A minibinder at the strand edge of a YcnI-like protein

The starting design was a 64-residue minibinder set against a YcnI-like domain-containing protein from Gammaproteobacteria, with its strand paired to a target strand and its first helix lying across the neighboring surface. All structures and binding effects described here were computed, and none was measured in a laboratory.

Target sequence: MKKLTTAILASTVMGLSFSGSVSAHASLETPSAEVGSTYKGVMRIGHGCEGSATQVVRIELPLELRRVKPMPKPGWKLETVSKKLDTPFDYYGKTITEDVREIIWSGGNLEDGHYDEFVFRGKVAGEADQVLHLSTTQECVKGENSWTQIPAPGQDSHDLKRPAPQLKLVTSHEHKH

Starting binder sequence: QPLASLEGYTPRILRKALERVRAAAEDPDVTVGFYDPDADPAEWVERTPDDFTPEELAVLEAAQ

Predicted structure:
């Protein structure tokens, strides 16, 4: 008499759902620009603030982005803050003595589950290998996300919770075909 | 002309907008501009504290 007891080991593999912190950082669609070119800036917003809708998007512009023109967005009010320049520059035969430093889109309702883009255009000054920071703030129905952190020298920006979007300046000779 | 609609503005957003305009009025080096899509032609309008409507100002005073 042999009783064969077949023990079925049910191995339940729990799939670990890492919602890997692919936090929908505010980010530029194109994170590099040629010095001297016209740059089309596309700030991407993929989430609200802890599930609440975005009502304000504010971008602080580095001095190296010149003569910025923001794109109006239907359903949003559009505001700029301009400041006098310490160092005026010539632009197509005109001396520019003040320039846009801040763009504010407000009064919209970008739901947390929706994606949108906030667009502007400017002329790139500065030097190759420079990294610019475009500090960006979302103000939501509840709370805010401030993408304003700048890494210290030697710090990896991937270690920051809310890094400012970066724009790396390049020369035309650094472009690949 | 001031933006007349308060739709989409919370008291907080409106207060911050007014604070920017007031700061610009006190600092000759700073200008706040608003895009007016309803102008013909559409244009940028510098906004000052005097451009806020009585309704906008009343919202801010009530929120104090």
């Amino acid at each position: 008499m042999k009783k064969l007891t077949t023990a079925i080991l049910a191995s339940t593999v729990m799939g670990l759902s890492f919602s890997g912190s692919v936090s929908a950082h505010a980010s530029l669609e194109t994170p590099s620009a040629e010095v001297g070119s016209t740059y089309k800036g596309v700030m991407r917003i993929g989430h609200g603030c802890e599930g609440s809708a975005t009502q304000v998007v504010r971008i602080e512009l580095p001095l190296e982005l010149r003569r910025v023109k923001p794109m109006p967005k239907p359903g949003w009010k559009l505001e700029t803050v301009s400041k006098k320049l310490d160092t005026p520059f010539d632009y197509y035969g005109k001396t520019i003595t003040e320039d846009v430093r801040e763009i504010i889109w407000s009064g919209g309702n970008l739901e947390d589950g929706h994606y949108d883009e906030f667009v502007f255009r400017g002329k790139v000054a500065g030097e190759a290998d420079q990294v610019l920071h475009l500090s960006t703030t979302q103000e939501c129905v509840k709370g805010e996300n401030s993408w304003t952190q700048i890494p210290a020298p030697g710090q990896d920006s991937h270690d920051l919770k809310r890094p400012a979007p970066q724009l790396k300046l390049v020369t035309s000779h650094e472009h690949k075909h | 002309q001031p933006l007349a609609s308060l739709e989409g503005y919370t008291p907080r957003i409106l207060r911050k907008a007014l604070e920017r305009v007031r700061a610009a009025a006190e600092d000759p080096d700073v200008t706040v501009g608003f895009y007016d899509p309803d102008a013909d032609p559409a244009e940028w309008v510098e906004r000052t504290p005097d451009d806020f409507t009585p309704e906008e100002l009343a919202v801010l005073e009530a929120a104090q």

Binder residues D29, T31, G33 and Y35 made backbone hydrogen bonds to target K84, S82, T80 and L78, respectively. From the helix, binder R12 and K16 formed salt bridges with target E139, and binder R20 formed one with target E79. Binder loops added Y9, against target K77, and W44, beside the paired strands.

The first mutant carried D29A, in the loop leading into the binder's strand, where the aspartate lay against target K84 and shared a backbone hydrogen bond with it. Predicted binding was greatly reduced, and the mutant could not be placed reliably on the target. Alanine can make the same backbone bond, so the loss may reflect a need for a polar side chain to steady this loop.

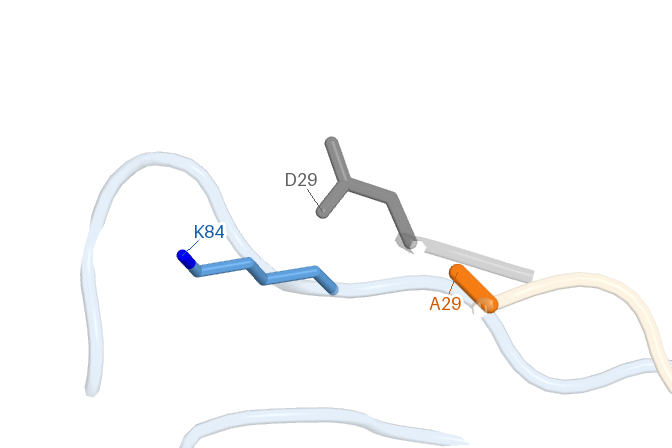
D29A laid onto the earlier design's pose near target K84, with the old side chain in gray, the new one in orange and the target residue in blue. Only one of the repeated predictions is pictured each time, with dashes for its possible hydrogen bonds; the text follows the consensus of the predictions, so the two can differ.

The edit W44F shrank a binder loop residue that rested on target P70, L78, E79 and T80. This mutant was more likely to bind, by the model, and became the running best. Phenylalanine kept the contacts with target P70, L78 and T80 and gave up E79. The smaller ring probably covered the nonpolar part of this patch without crowding the acidic side chain.

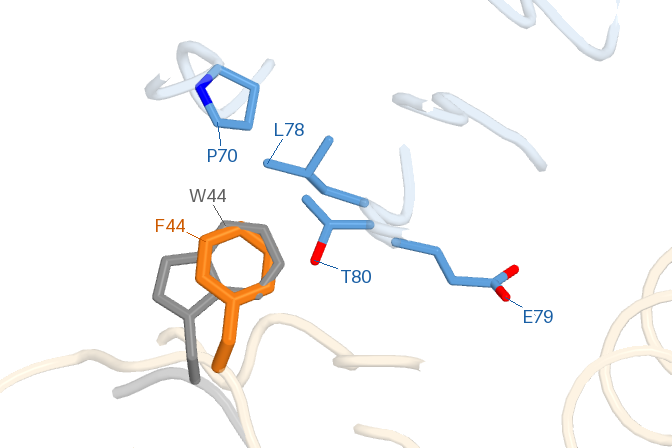
W44F beside target P70, L78, E79 and T80.

In the binder's strand, T31I replaced a threonine whose backbone paired with target S82. The edit was computed to be strongly unfavorable, and no dependable bound arrangement emerged. Both residues suit a strand, which left the added bulk or the lost hydroxyl as possible causes.

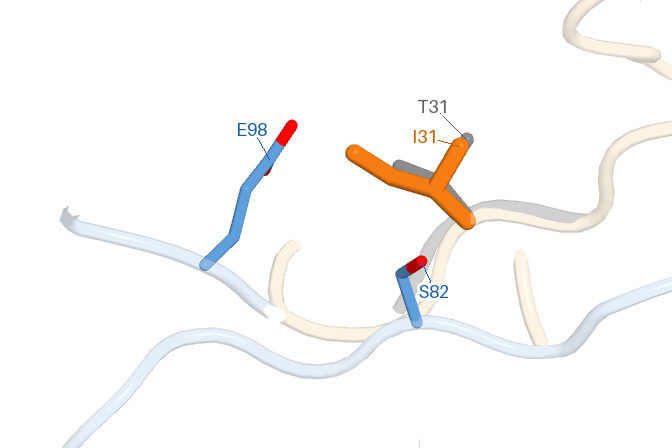
T31I with target S82 and E98.

The next mutant combined Y9M, K16E and V32A. Binder Y9 had leaned on target K77, helix residue K16 had paired with target E139, and strand residue V32 had only grazed target E79, T80 and V81. The combination was predicted to bind far more weakly, and its position was uncertain. Reversing the charge opposite target E139 was a plausible cause, although the three edits could not be separated.

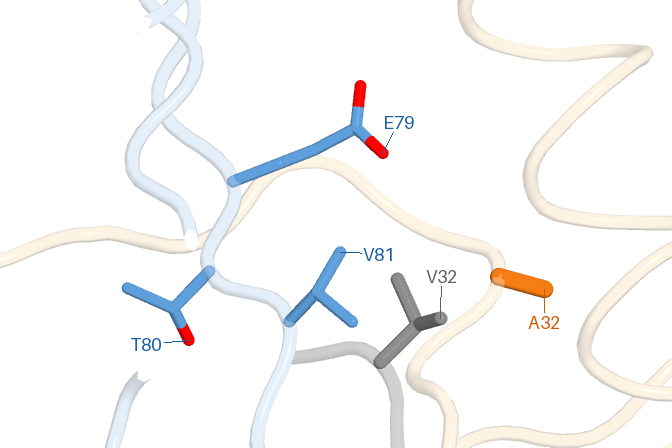
V32A laid onto the earlier design's pose, with target E79, T80 and V81.

R20H altered the helix arginine that formed a salt bridge with target E79 and lay against target I104. By the model, binding became much less likely, and no convincing complex was found. Histidine is shorter and mostly uncharged, so it presumably supplied neither the reach nor the charge of arginine.

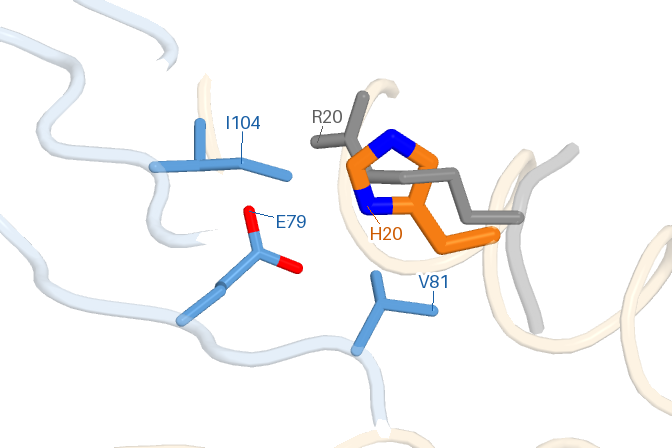
R20H among target E79, V81 and I104.

One helical turn away, A17L enlarged a binder alanine that just brushed target E79. Predicted binding was sharply reduced, leaving no trustworthy contacts to examine. A branched hydrocarbon may have crowded the charged target residues nearby and shielded them from water while offering no polar partner.

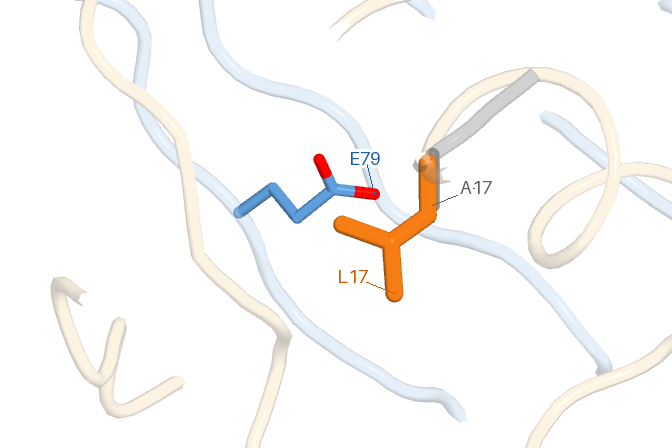
A17L laid onto the earlier design's pose next to target E79.

V32Q put a polar side chain in the binder's strand, where valine lightly touched target E79, T80 and V81. The change was computed to be highly unfavorable, and the binder had no well-defined placement. Since valine's target contacts were slight, its value may have lain in its preference for strands and in nonpolar packing within the binder.

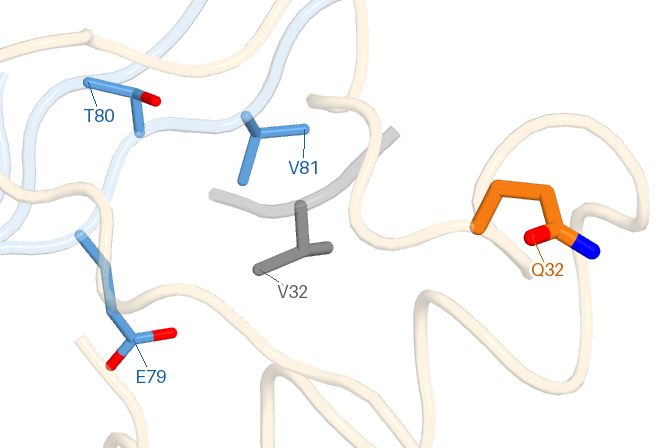
V32Q laid onto the earlier design's pose alongside target E79, T80 and V81.

A4I, F34V and Y35F were made together. Binder A4 had no lasting target contact, whereas in the strand F34 met target E79, and Y35 touched target P72 and L78 and paired with the L78 backbone. This mutant was far less likely to bind, by the model, and could not be positioned with confidence. Losing the ring of binder F34 or the hydroxyl of Y35 could have loosened that end of the strand, but neither edit was tested alone.

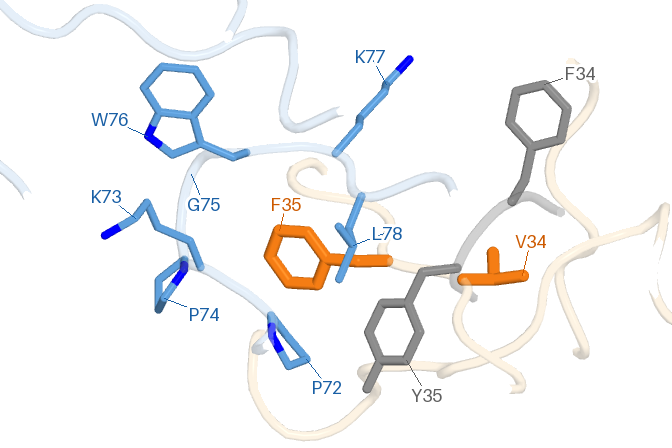
Y35F and F34V with the target stretch from P72 to L78.

T31V changed the binder threonine paired with target S82 to a residue of nearly the same shape. Much weaker binding was predicted, again without a reliable complex. Bulk alone could therefore hardly explain the isoleucine result. Both edits removed the hydroxyl, which likely suited the polar surroundings of target S82 and E98, although only a backbone bond had been identified there.

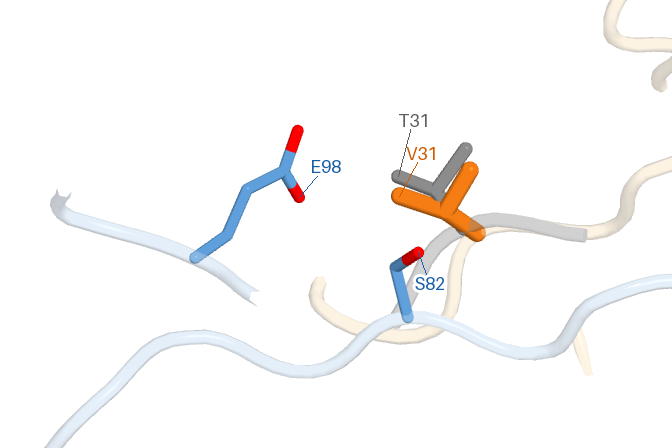
T31V laid onto the earlier design's pose near target S82 and E98.

Another mutant brought together R20M, G33H, F34N and F44L. Binder R20 had engaged target E79 and I104, G33 had paired with target T80, F34 had touched target E79, and F44 had covered target P70, L78 and T80. Predicted binding was severely reduced, and the interface was left undefined. A positive charge and two aromatic rings vanished at once, so no single edit could be blamed.

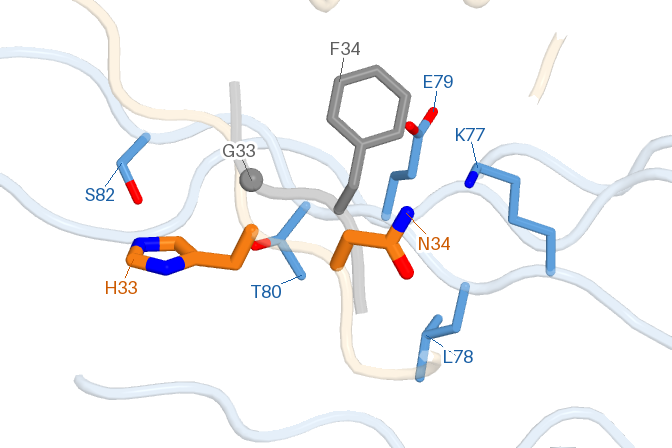
G33H and F34N with target K77, L78, E79, T80 and S82.

R12M, R20Y, D29Y and F34Y followed as a group. In the running best, binder R12 only skimmed target C140, while R20 met target E79 and I104, D29 met target K84, and F34 met target E79. The set was computed to be very unfavorable and gave no credible bound structure. Removal of the arginine facing target E79 fitted the R20H result, though the other edits may have contributed.

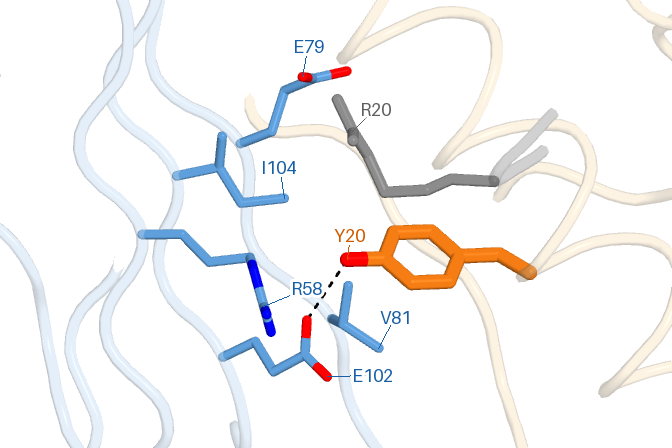
R20Y surrounded by target R58, E79, V81, E102 and I104.

A17E introduced an acid at the helix position where alanine had faintly contacted target E79. The mutant was predicted to bind more tightly, and the edit joined W44F in the running best. Binder E17 formed a salt bridge with target K77, despite lying near the like charge of target E79. Unlike leucine, glutamate offered a partner to that lysine, which may explain the difference. The binder also shifted: its T10 reached target V141, R12 bonded to the backbone of target G143, and I13 met target Q55. Meanwhile, binder S5 and Y9 let go of target K77, and K16 lost its bridge to target E139, so the gain may have come from the whole rearrangement.

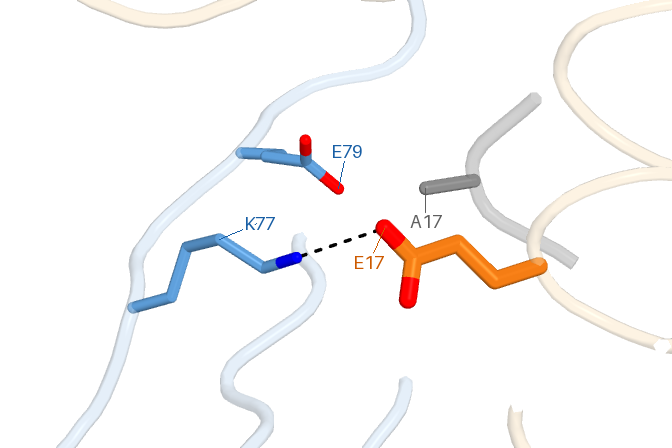
A17E with target K77 and E79.

V32I added a methyl group to the strand valine, which now rested on target V81. Predicted binding was essentially unchanged, and the edit was not kept. Isoleucine held the same contact. Elsewhere, binder Y9 gained contact and a hydrogen bond with target S106, and R20 moved from target I104 to R58. Set beside V32Q, this suggested that the position needed a branched nonpolar residue, with some latitude in size.

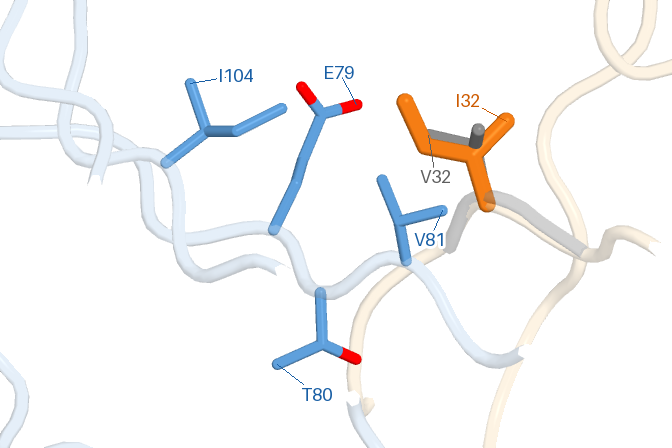
V32I near target E79, T80, V81 and I104.

I13V, D29S, G33N and D51T came in one mutant. Helix residue I13 had touched target Q55 and E139, binder D29 and G33 had paired with target K84 and T80, and binder D51 had no regular target partner. Predicted binding was improved, and all four edits were carried forward. Binder V13 touched only target E139, while S29 and N33 preserved the backbone pairing and T51 stayed off the target. Binder Y9 settled against target K77 and S106, hydrogen bonding to the latter. Binder E17 lost its bridge to target K77, and R20 and V32 left target I104 and V81. These mixed changes did not explain the gain, but the tolerance of serine fitted a preference for small polar residues at binder position 29.

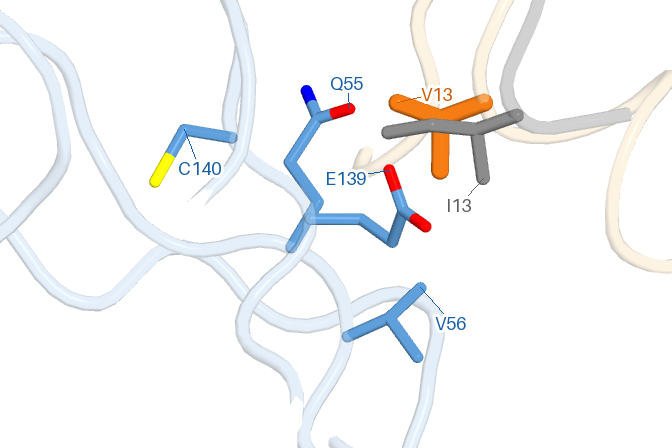
I13V with target Q55, V56, E139 and C140.

A4G, S29D and A39E all fell in binder loops. Of the old residues, only S29 had a consistent partner, target K84. The combination was computed to be favorable and became the running best. The restored aspartate kept the same contacts, and the other two positions still made no steady ones. Binder R20 left target R58 and regained target E79 and I104, V32 met target E79, and F44 lost target L78. An acid near target K84 may have helped, though no salt bridge appeared there and the edit was not isolated.

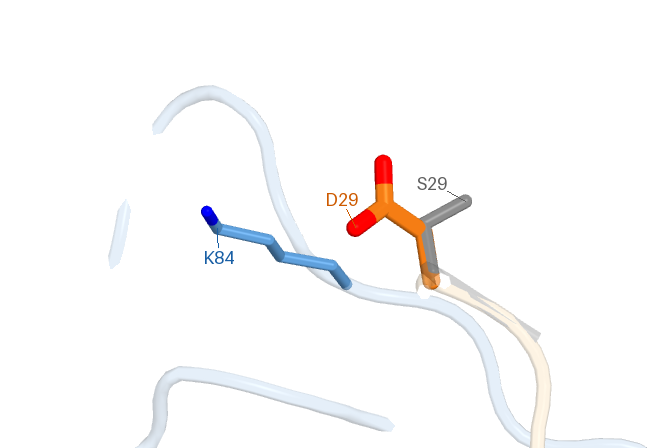
S29D beside target K84.

E7A, A23R and L57R changed a binder loop residue that glanced off target G107 and, in each helix, a residue with no persistent target contact. By the model, this mutant was about as likely to bind as the running best, which was retained. Binder A7 still grazed target G107, neither new arginine found a target partner, and binder R12 gained a hydrogen bond to the backbone of target V141. The edited positions were probably too peripheral to matter much.

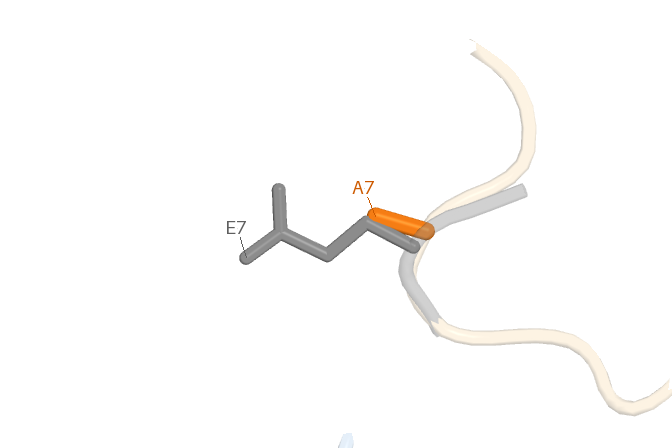
E7A, with no target residue close enough to be drawn.

The best design overall was thus the mutant made with A4G, S29D and A39E. It differed from the start by A4G, I13V, A17E, G33N, A39E, W44F and D51T. By the model, it was far more likely to bind than the starting design, and its interface was predicted with confidence.

Final binder sequence: QPLGSLEGYTPRVLRKELERVRAAAEDPDVTVNFYDPDEDPAEFVERTPDTFTPEELAVLEAAQ

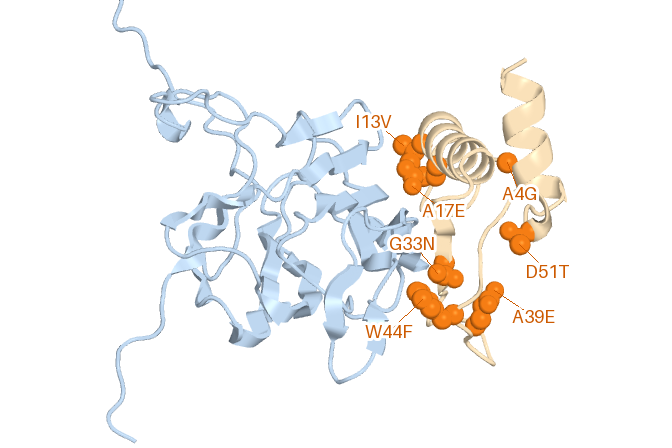
The whole final complex, with the target in pale blue, the binder in pale orange and the side chains that differ from the start as orange spheres.

The predictions favored a binder that paired its backbone with target L78 through K84, using positions 29, 31, 33 and 35. Along that binder stretch they favored aspartate or serine at 29, threonine at 31, valine or isoleucine at 32, and glycine or asparagine at 33. Binder F34 and Y35 appeared worth keeping, although they were changed only in combinations, and phenylalanine was preferred to tryptophan at 44.

On the binder's helix, the predictions favored arginine at 20, facing target E79 and I104, and glutamate at 17, which ended up against target V56. The best design also retained binder R12 and K16 opposite the acidic patch of target E139 and E144, and binder Y9 against target K77 and S106. The clearest binder edits to avoid, by the model, were nonpolar replacements at 29 and 31, leucine at 17, glutamine at 32 and loss of the long positive side chain at 20.